# A nanobody interface with a HigA family antidote protein

The starting design was a nanobody (VHH) whose three binding loops lay across a patch of helices and a connecting loop on its target, a HigA family addiction module antidote protein from Betaproteobacteria.

Target sequence: MNRMHNPPHPGTVLAEWLEGVDDMTITAFAAHIGVTRATLSRILNGHSSITPDIAIRLEDALGASREMWSGMQMAHDLWLAAQKPRPRIKRLIRRTVEDAAA

Starting design: QVQLQESGGGLVQPGGSLRLSCAASGFLVDDYIMSWVRQAPGEGREWVSRIGLADSHTYYADSVKGRFTIARDNVKNTLYLLMDSLKSDDTAVYYCARGLRATDDLSYVDYWGQGTQVTVSS

Predicted starting complex, target first:
Amino acid sequence: MNRMHNPPHPGTVLAEWLEGVDDMTITAFAAHIGVTRATLSRILNGHSSITPDIAIRLEDALGASREMWSGMQMAHDLWLAAQKPRPRIKRLIRRTVEDAAA
Amino acid sequence: QVQLQESGGGLVQPGGSLRLSCAASGFLVDDYIMSWVRQAPGEGREWVSRIGLADSHTYYADSVKGRFTIARDNVKNTLYLLMDSLKSDDTAVYYCARGLRATDDLSYVDYWGQGTQVTVSS
């Protein structure tokens, strides 16, 4: 299966990384990556997304790729959206690239 | 200049509830990993609960899970331990602790409060 069940908000993963560094504070890391403490705090508690700009800063600071951070955010957001009800939407375009049925 | 002052302990009957407070000064309480640790009479210190950076994670010892809740109020710069369904085994001095990393290993605590006594009558 290519989709994770209930993927965590990437801010919680980031928090785990920071909690493993001796004497790391939100204040110190926010300054290190050039964001406000409030911005970082909202990300860490899951109230704000890791934006592409933040993902780049995290790659520079921590070594994990921007694609990893942004991918986790997308997976989390898609899982939450998929839990919401919506009407059945009929397929208009075939999933195969074959043009025989068109 | 870093100070941790616990309060809210007391005598309570089994099944009762208490809320412990830990007022912090000299640092922002949500900047650090914070823990509650207890010491029963004649025992060593036992880790009870931990709250991570920005309230990202909470963790509890198996002996208190489902009965205790760790929280903090960043406006008041105060850590709390809400204790429900108290048992005689919960009788201890409860300490607020500031940690250097996420671990149950108390050697990573850099500041301790003075403690507050909780006594659950038998």
């Amino acid at each position: 299966m290519n989709r994770m069940h209930n993927p965590p908000h990437p801010g919680t993963v980031l928090a785990e990384w920071l909690e493993g560094v001796d004497d790391m504070t939100i204040t110190a890391f926010a300054a290190h990556i050039g964001v406000t403490r409030a911005t970082l705090s909202r990300i860490l508690n899951g109230h704000s997304s890791i934006t592409p700009d933040i993902a780049i800063r995290l790659e520079d600071a921590l070594g994990a790729s921007r694609e990893m951070w942004s991918g986790m955010q997308m997976a989390h957001d898609l899982w939450l959206a998929a839990q919401k009800p919506r009407p059945r939407i009929k397929r208009l375009i075939r999933r195969t690239v074959e043009d025989a049925a068109a | 200049q870093v100070q941790l002052q616990e309060s809210g302990g007391g005598l309570v009957q089994p099944g009762g509830s208490l809320r412990l407070s830990c007022a912090a000064s000299g640092f922002l309480v949500d900047d650090y990993i914070m823990s509650w640790v207890r010491q029963a009479p004649g025992e060593g210190r036992e880790w009870v609960s931990r709250i991570g950076l920005a309230d990202s994670h909470t963790y509890y010892a198996d002996s208190v899970k489902g009965r205790f809740t760790i929280a903090r109020d960043n406006v008041k710069n105060t850590l709390y331990l809400l204790m429900d369904s108290l048992k005689s085994d919960d009788t201890a001095v409860y300490y607020c602790a500031r940690g250097l990393r996420a671990t149950d290993d108390l050697s990573y605590v850099d500041y301790w409060g003075q403690g507050t006594q909780v006594t659950v009558s038998s």

Numbering runs sequentially along each chain and follows no antibody scheme. Every structure and outcome here reflects a computer prediction of the interface, with no laboratory measurement behind it.

The binder's CDR1 sat against target Thr25, Ile26, Thr27 and Arg37. CDR2 covered the helical surface around target Glu16 and Glu19, while CDR3 ran alongside target Glu19 and the acidic loop residues Asp22 and Asp23. Each design was made from the best one so far, called the template.

## CDR2 and its neighboring loops

The first substitution, H57Y, replaced a CDR2 histidine that rested on target Thr12 and Glu16 and hydrogen-bonded to the latter. The design was predicted to bind more weakly and was set aside. No reliable pose emerged, so the cause was unclear, although tyrosine may have been too long for the site.

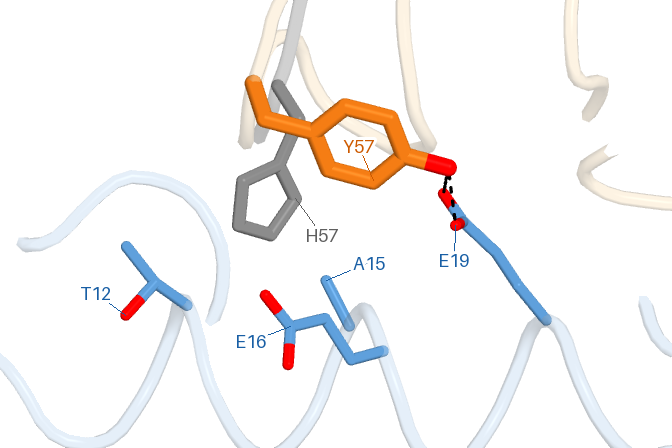
H57Y is shown with the old side chain in gray, the new one in orange, and target Thr12, Ala15, Glu16 and Glu19 in blue. Only one of the repeated predictions is pictured each time, with dashes for its possible hydrogen bonds; only those that persist from model to model count as bonds in the text.

The next design combined L53F and L100R. Binder Leu53 had touched target Leu18, Glu19 and Ile26, while binder Leu100 lay against target Asp23, their backbones hydrogen-bonded. Predicted binding was far tighter, and this design became the template. Phe53 extended the packing to target Met24 and Thr25, and Arg100 kept the backbone bond while adding a salt bridge to target Asp23. Broader packing and charge pairing could both have helped, but this comparison did not separate them.

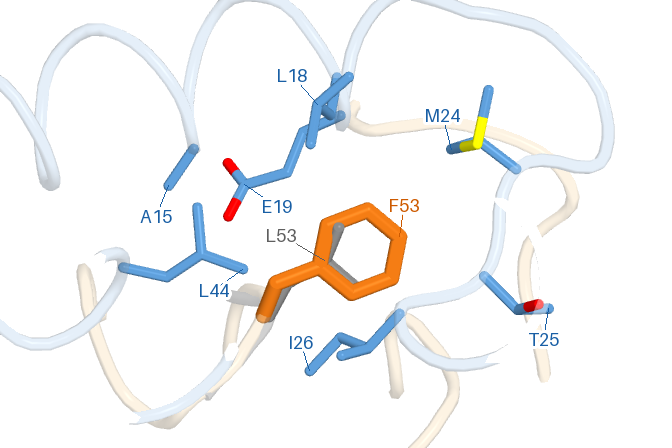
L53F is shown among target Leu18, Glu19, Met24, Thr25 and Ile26.

I33Y and A54V together enlarged residues that touched target Glu19 and Leu44, respectively. The pair was predicted to weaken binding and was dropped. Both contacts persisted, and Val54 also reached target Asn45, but CDR1 lost some packing on target Thr25 and Thr27, and binder Phe53 lost its backbone bond to target Glu19. Added bulk at either position may have displaced its neighbors.

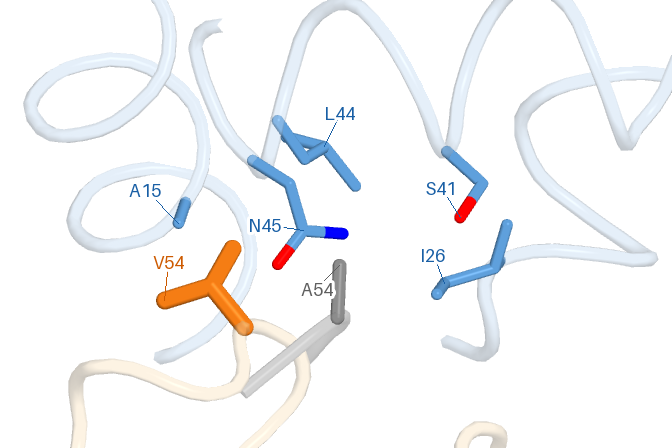
A54V is shown near target Ser41, Leu44 and Asn45.

D31S was paired with F53E. Binder Asp31 had packed against target Thr25 and Thr27, hydrogen-bonded to the target's Ile26 and Thr27 backbone and Thr27 side chain, and formed a salt bridge with target Arg37. Binder Phe53 covered the patch around target Leu18 and Met24. This design was predicted to bind far more weakly, and it could not be placed with confidence. Serine may have been too short and glutamate too polar, though neither could be blamed alone.

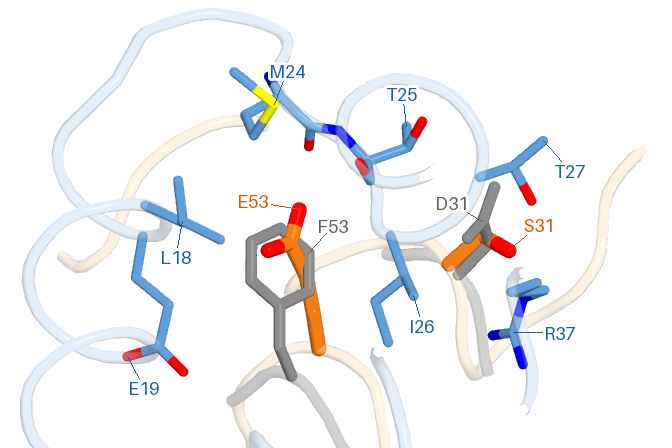
F53E and D31S are overlaid on the template's pose, beside target Leu18, Met24, Ile26, Thr27 and Arg37.

## CDR1 and CDR3 side chains

D31H changed only the aspartate that linked target Ile26, Thr27 and Arg37. Binding was computed to be weaker, so the template stood. His31 merely leaned on target Arg37, without the former hydrogen bonds, and binder Asp30 lost its salt bridge too. The ring probably could not accept bonds from the target backbone as the compact carboxylate had.

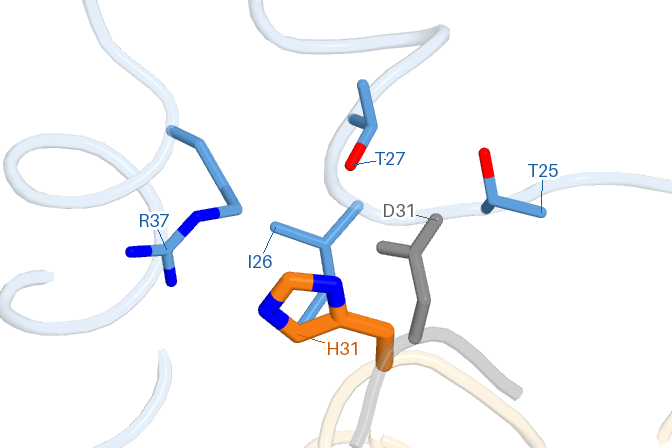
D31H is shown with target Thr25, Ile26, Thr27 and Arg37.

I33N put a polar amide in place of an isoleucine that lay against target Glu19. The design was predicted to bind more weakly and was not kept. Asn33 only grazed that glutamate, suggesting that isoleucine had supplied useful packing. Even a charged target residue has a hydrocarbon stem on which a nonpolar group can rest.

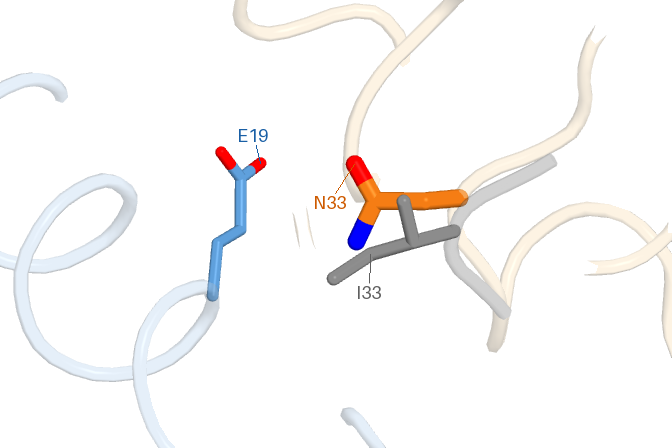
I33N is shown beside target Glu19.

In CDR3, Y108R replaced a tyrosine that just brushed target Asp22. Predicted binding was essentially unchanged, and the template was retained. Arg108 formed a salt bridge with that aspartate, while binder Arg101 lost a hydrogen bond to the backbone of target Gly20. The gain and loss may have canceled, or a second arginine at the same carboxylate may have added little.

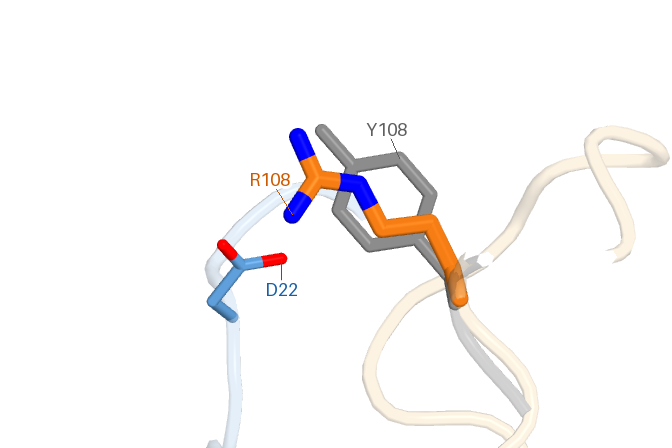
Y108R is shown beside target Asp22.

## The center and rim of the interface

F53T removed the ring that spanned target Leu18, Glu19, Met24, Thr25 and Ile26. This design was expected to bind far more weakly, and phenylalanine stayed. Thr53 held on to target Glu19 alone, and new contacts elsewhere in CDR2 did not compensate. The largely nonpolar patch apparently needed a large hydrophobic side chain.

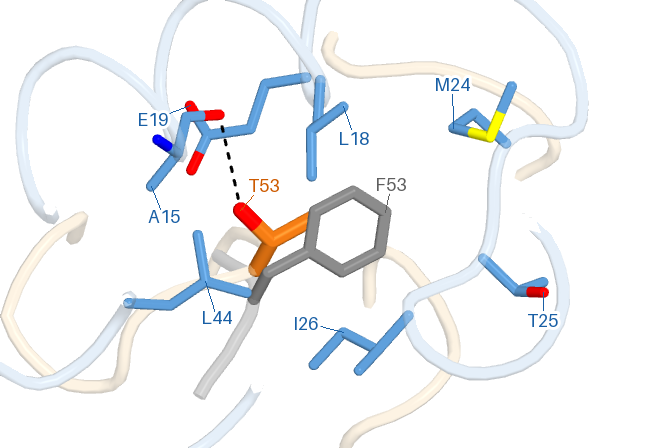
F53T is shown among target Leu18, Glu19, Met24, Thr25 and Ile26.

L28A shortened a CDR1 leucine that had touched target Arg37 in the starting design but had no lasting contact in the template. The design was predicted to bind more tightly and became the new template. Ala28 made no persistent contact either, so the contacts did not explain the gain.

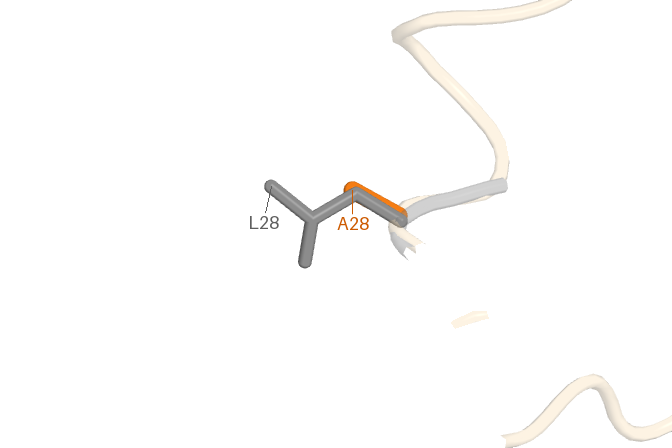
L28A is shown with no target residue near enough to draw.

G52E added a charged side chain where the binder's glycine had only skimmed target Glu19. Far weaker binding was predicted, and the substitution was discarded. Glu52 found no stable partner, and the binder shifted, losing packing contacts with target Glu19, Thr25 and Leu44. Crowding and repulsion from the nearby target glutamate were both plausible causes.

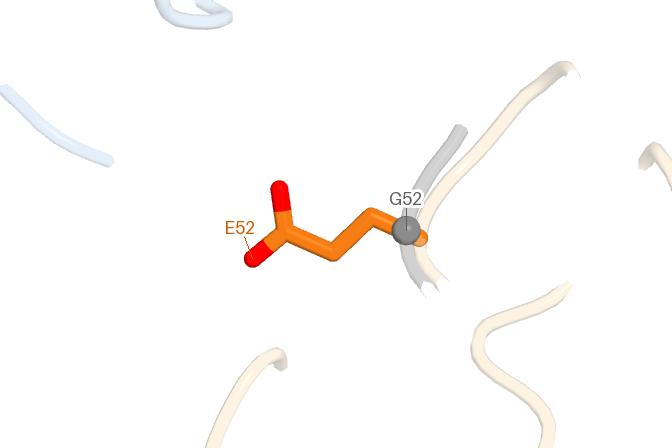
G52E is shown with the template overlaid on the new pose and no target residue near enough to draw.

## The salt bridges of CDR1 and CDR3

D30N neutralized an aspartate that held target Arg37 through a salt bridge and a backbone hydrogen bond. The design was predicted to bind about as tightly as the template, which remained in place. Asn30 kept the backbone bond and exchanged the salt bridge for a side-chain hydrogen bond, suggesting that the charge itself was dispensable.

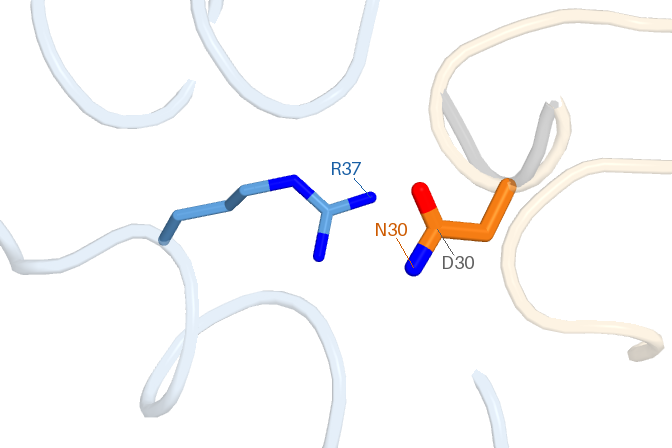
D30N is shown beside target Arg37.

R100T replaced the arginine that engaged target Asp23 through both backbone and side chain. Modeled binding weakened, so arginine was retained. Thr100 preserved the backbone bond but could not form the salt bridge. With no other contact changing, the missing charge pair was the likely cause.

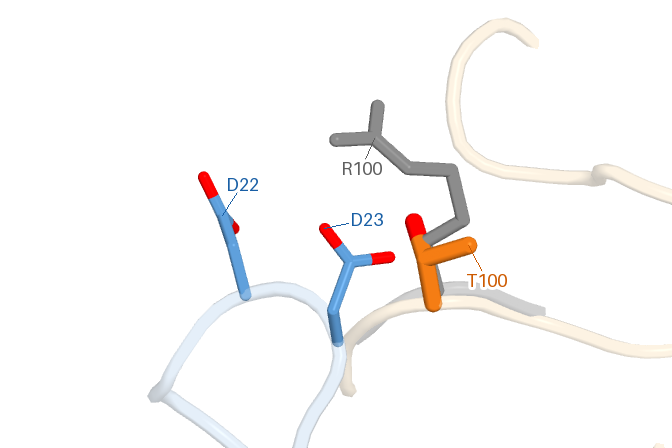
R100T is shown with target Asp22 and Asp23.

Another design joined D31N with R101H. Binder Asp31 had bonded to target Ile26, Thr27 and Arg37, and binder Arg101 to target Asp22 and the backbone of target Gly20. Predicted binding stayed about level, and the pair was not adopted. Both new residues kept the hydrogen bonds and gave up the salt bridges, while CDR2 traded several contacts. Hydrogen bonding may have mattered more than charge here, although opposing effects could have been hidden.

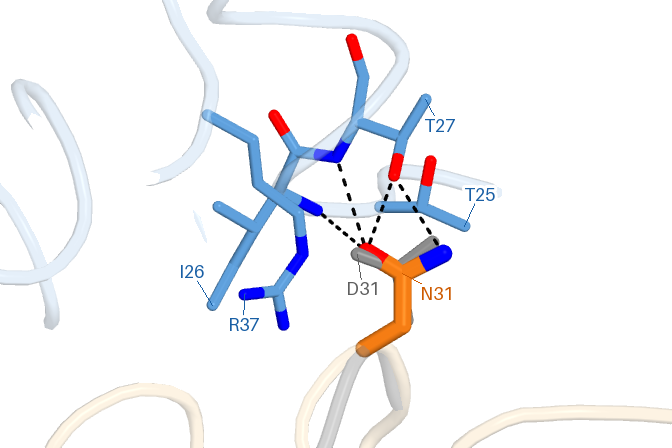
D31N is shown with target Thr25, Ile26, Thr27 and Arg37.

D30T placed a branched side chain where aspartate had bonded to target Arg37. The design was predicted to bind more weakly and was set aside. Thr30 made only glancing contact with target Ile26 and Arg37, and binder Asp31 lost its packing on target Thr27. Unlike asparagine, threonine seemed to lack the reach or shape to hold the arginine.

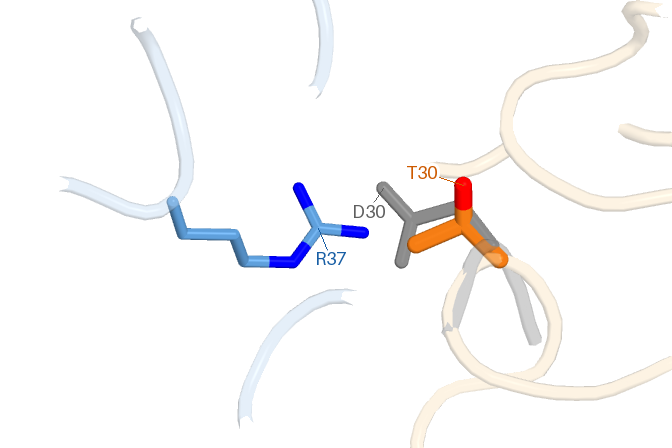
D30T is shown beside target Arg37.

R100L restored the starting leucine in place of the arginine paired with target Asp23. Predicted binding was far weaker, leaving the template unchanged. No dependable pose was obtained, but leucine cannot form a salt bridge, and it probably suited the acidic loop even less than polar threonine did.

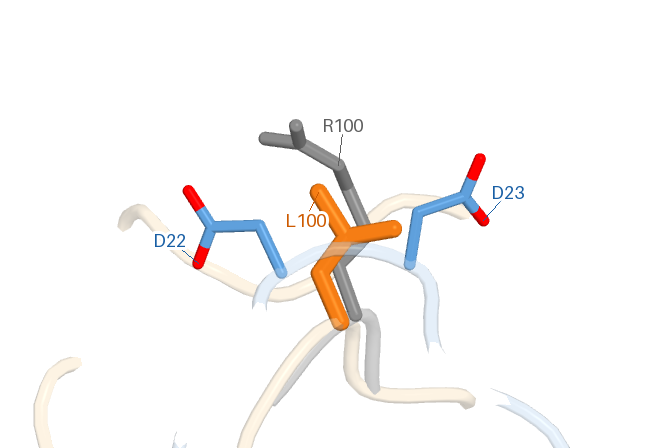
R100L is shown with target Asp22 and Asp23.

## Aspartates in CDR1 and CDR2

D31L exchanged the aspartate bonded to target Ile26, Thr27 and Arg37 for a hydrocarbon of similar shape. The design was predicted to bind far more weakly and was dropped. Its pose was uncertain, but leucine's side chain cannot accept hydrogen bonds, which the asparagine and histidine designs had suggested were important here.

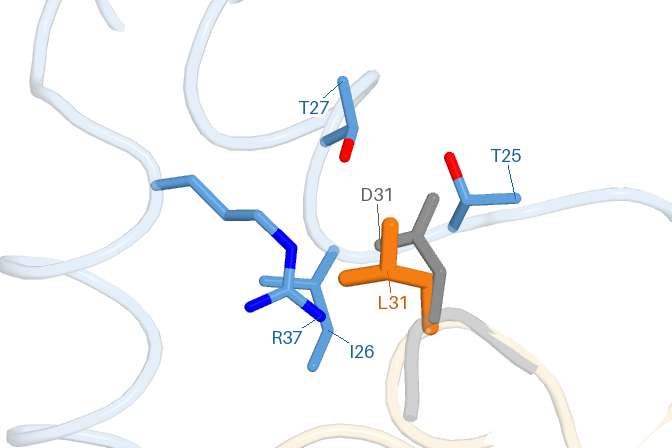
D31L is overlaid on the template's pose, beside target Thr25, Ile26, Thr27 and Arg37.

D55A trimmed a CDR2 aspartate that had no consistent partner on the target. Tighter binding was predicted, and the substitution was carried forward. The backbone of Ala55 hydrogen-bonded to target Asn45. Binder Ala54 gained a backbone bond to target Glu19, and binder His57 gained contacts with target Thr12 and Ala15, although a few other contacts lapsed. Removing an unpaired negative charge may have let the loop settle against this acidic surface.

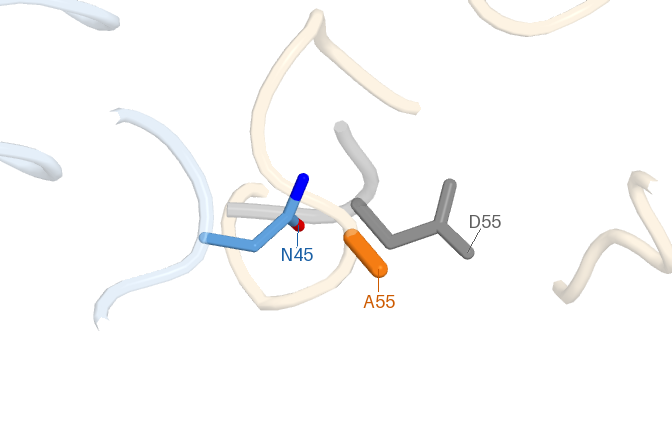
D55A is shown beside target Asn45.

## The interface as a whole

The best design carried L28A, L53F, D55A and L100R. It had a confidently modeled interface and was predicted to bind far more tightly than the starting design.

Final design: QVQLQESGGGLVQPGGSLRLSCAASGFAVDDYIMSWVRQAPGEGREWVSRIGFAASHTYYADSVKGRFTIARDNVKNTLYLLMDSLKSDDTAVYYCARGRRATDDLSYVDYWGQGTQVTVSS

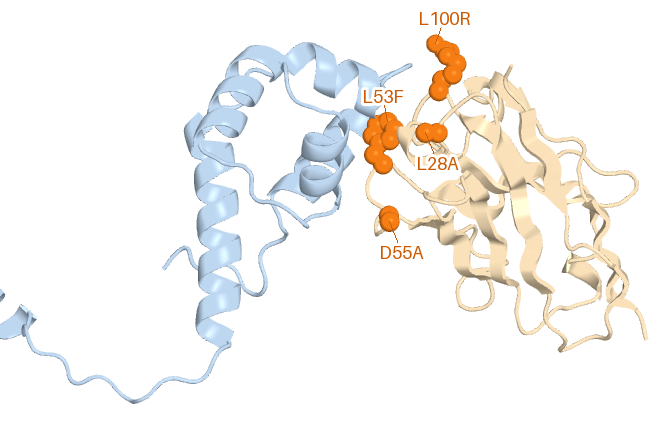
The final complex is shown with the target in pale blue, the binder in pale orange, and the side chains changed by L28A, L53F, D55A and L100R as orange spheres.

Against this target, the predictions favored a large hydrophobic ring at binder position 53, covering target Leu18, Met24 and Ile26, and arginine at position 100, facing target Asp23. They also favored compact hydrogen-bond acceptors at binder positions 30 and 31, directed respectively at target Arg37 and the backbone of target Ile26 and Thr27. Aspartate served at both, and asparagine appeared tolerable, though at 31 it was tested only alongside another substitution.

Around these anchors, the predictions favored keeping binder Ile33, Gly52 and His57, with alanine at 28 and 55. They disfavored threonine at 30, 53 or 100, leucine at 31 or 100, histidine at 31, and acidic side chains at the CDR2 positions tested. An extra salt bridge from position 108 brought no predicted benefit.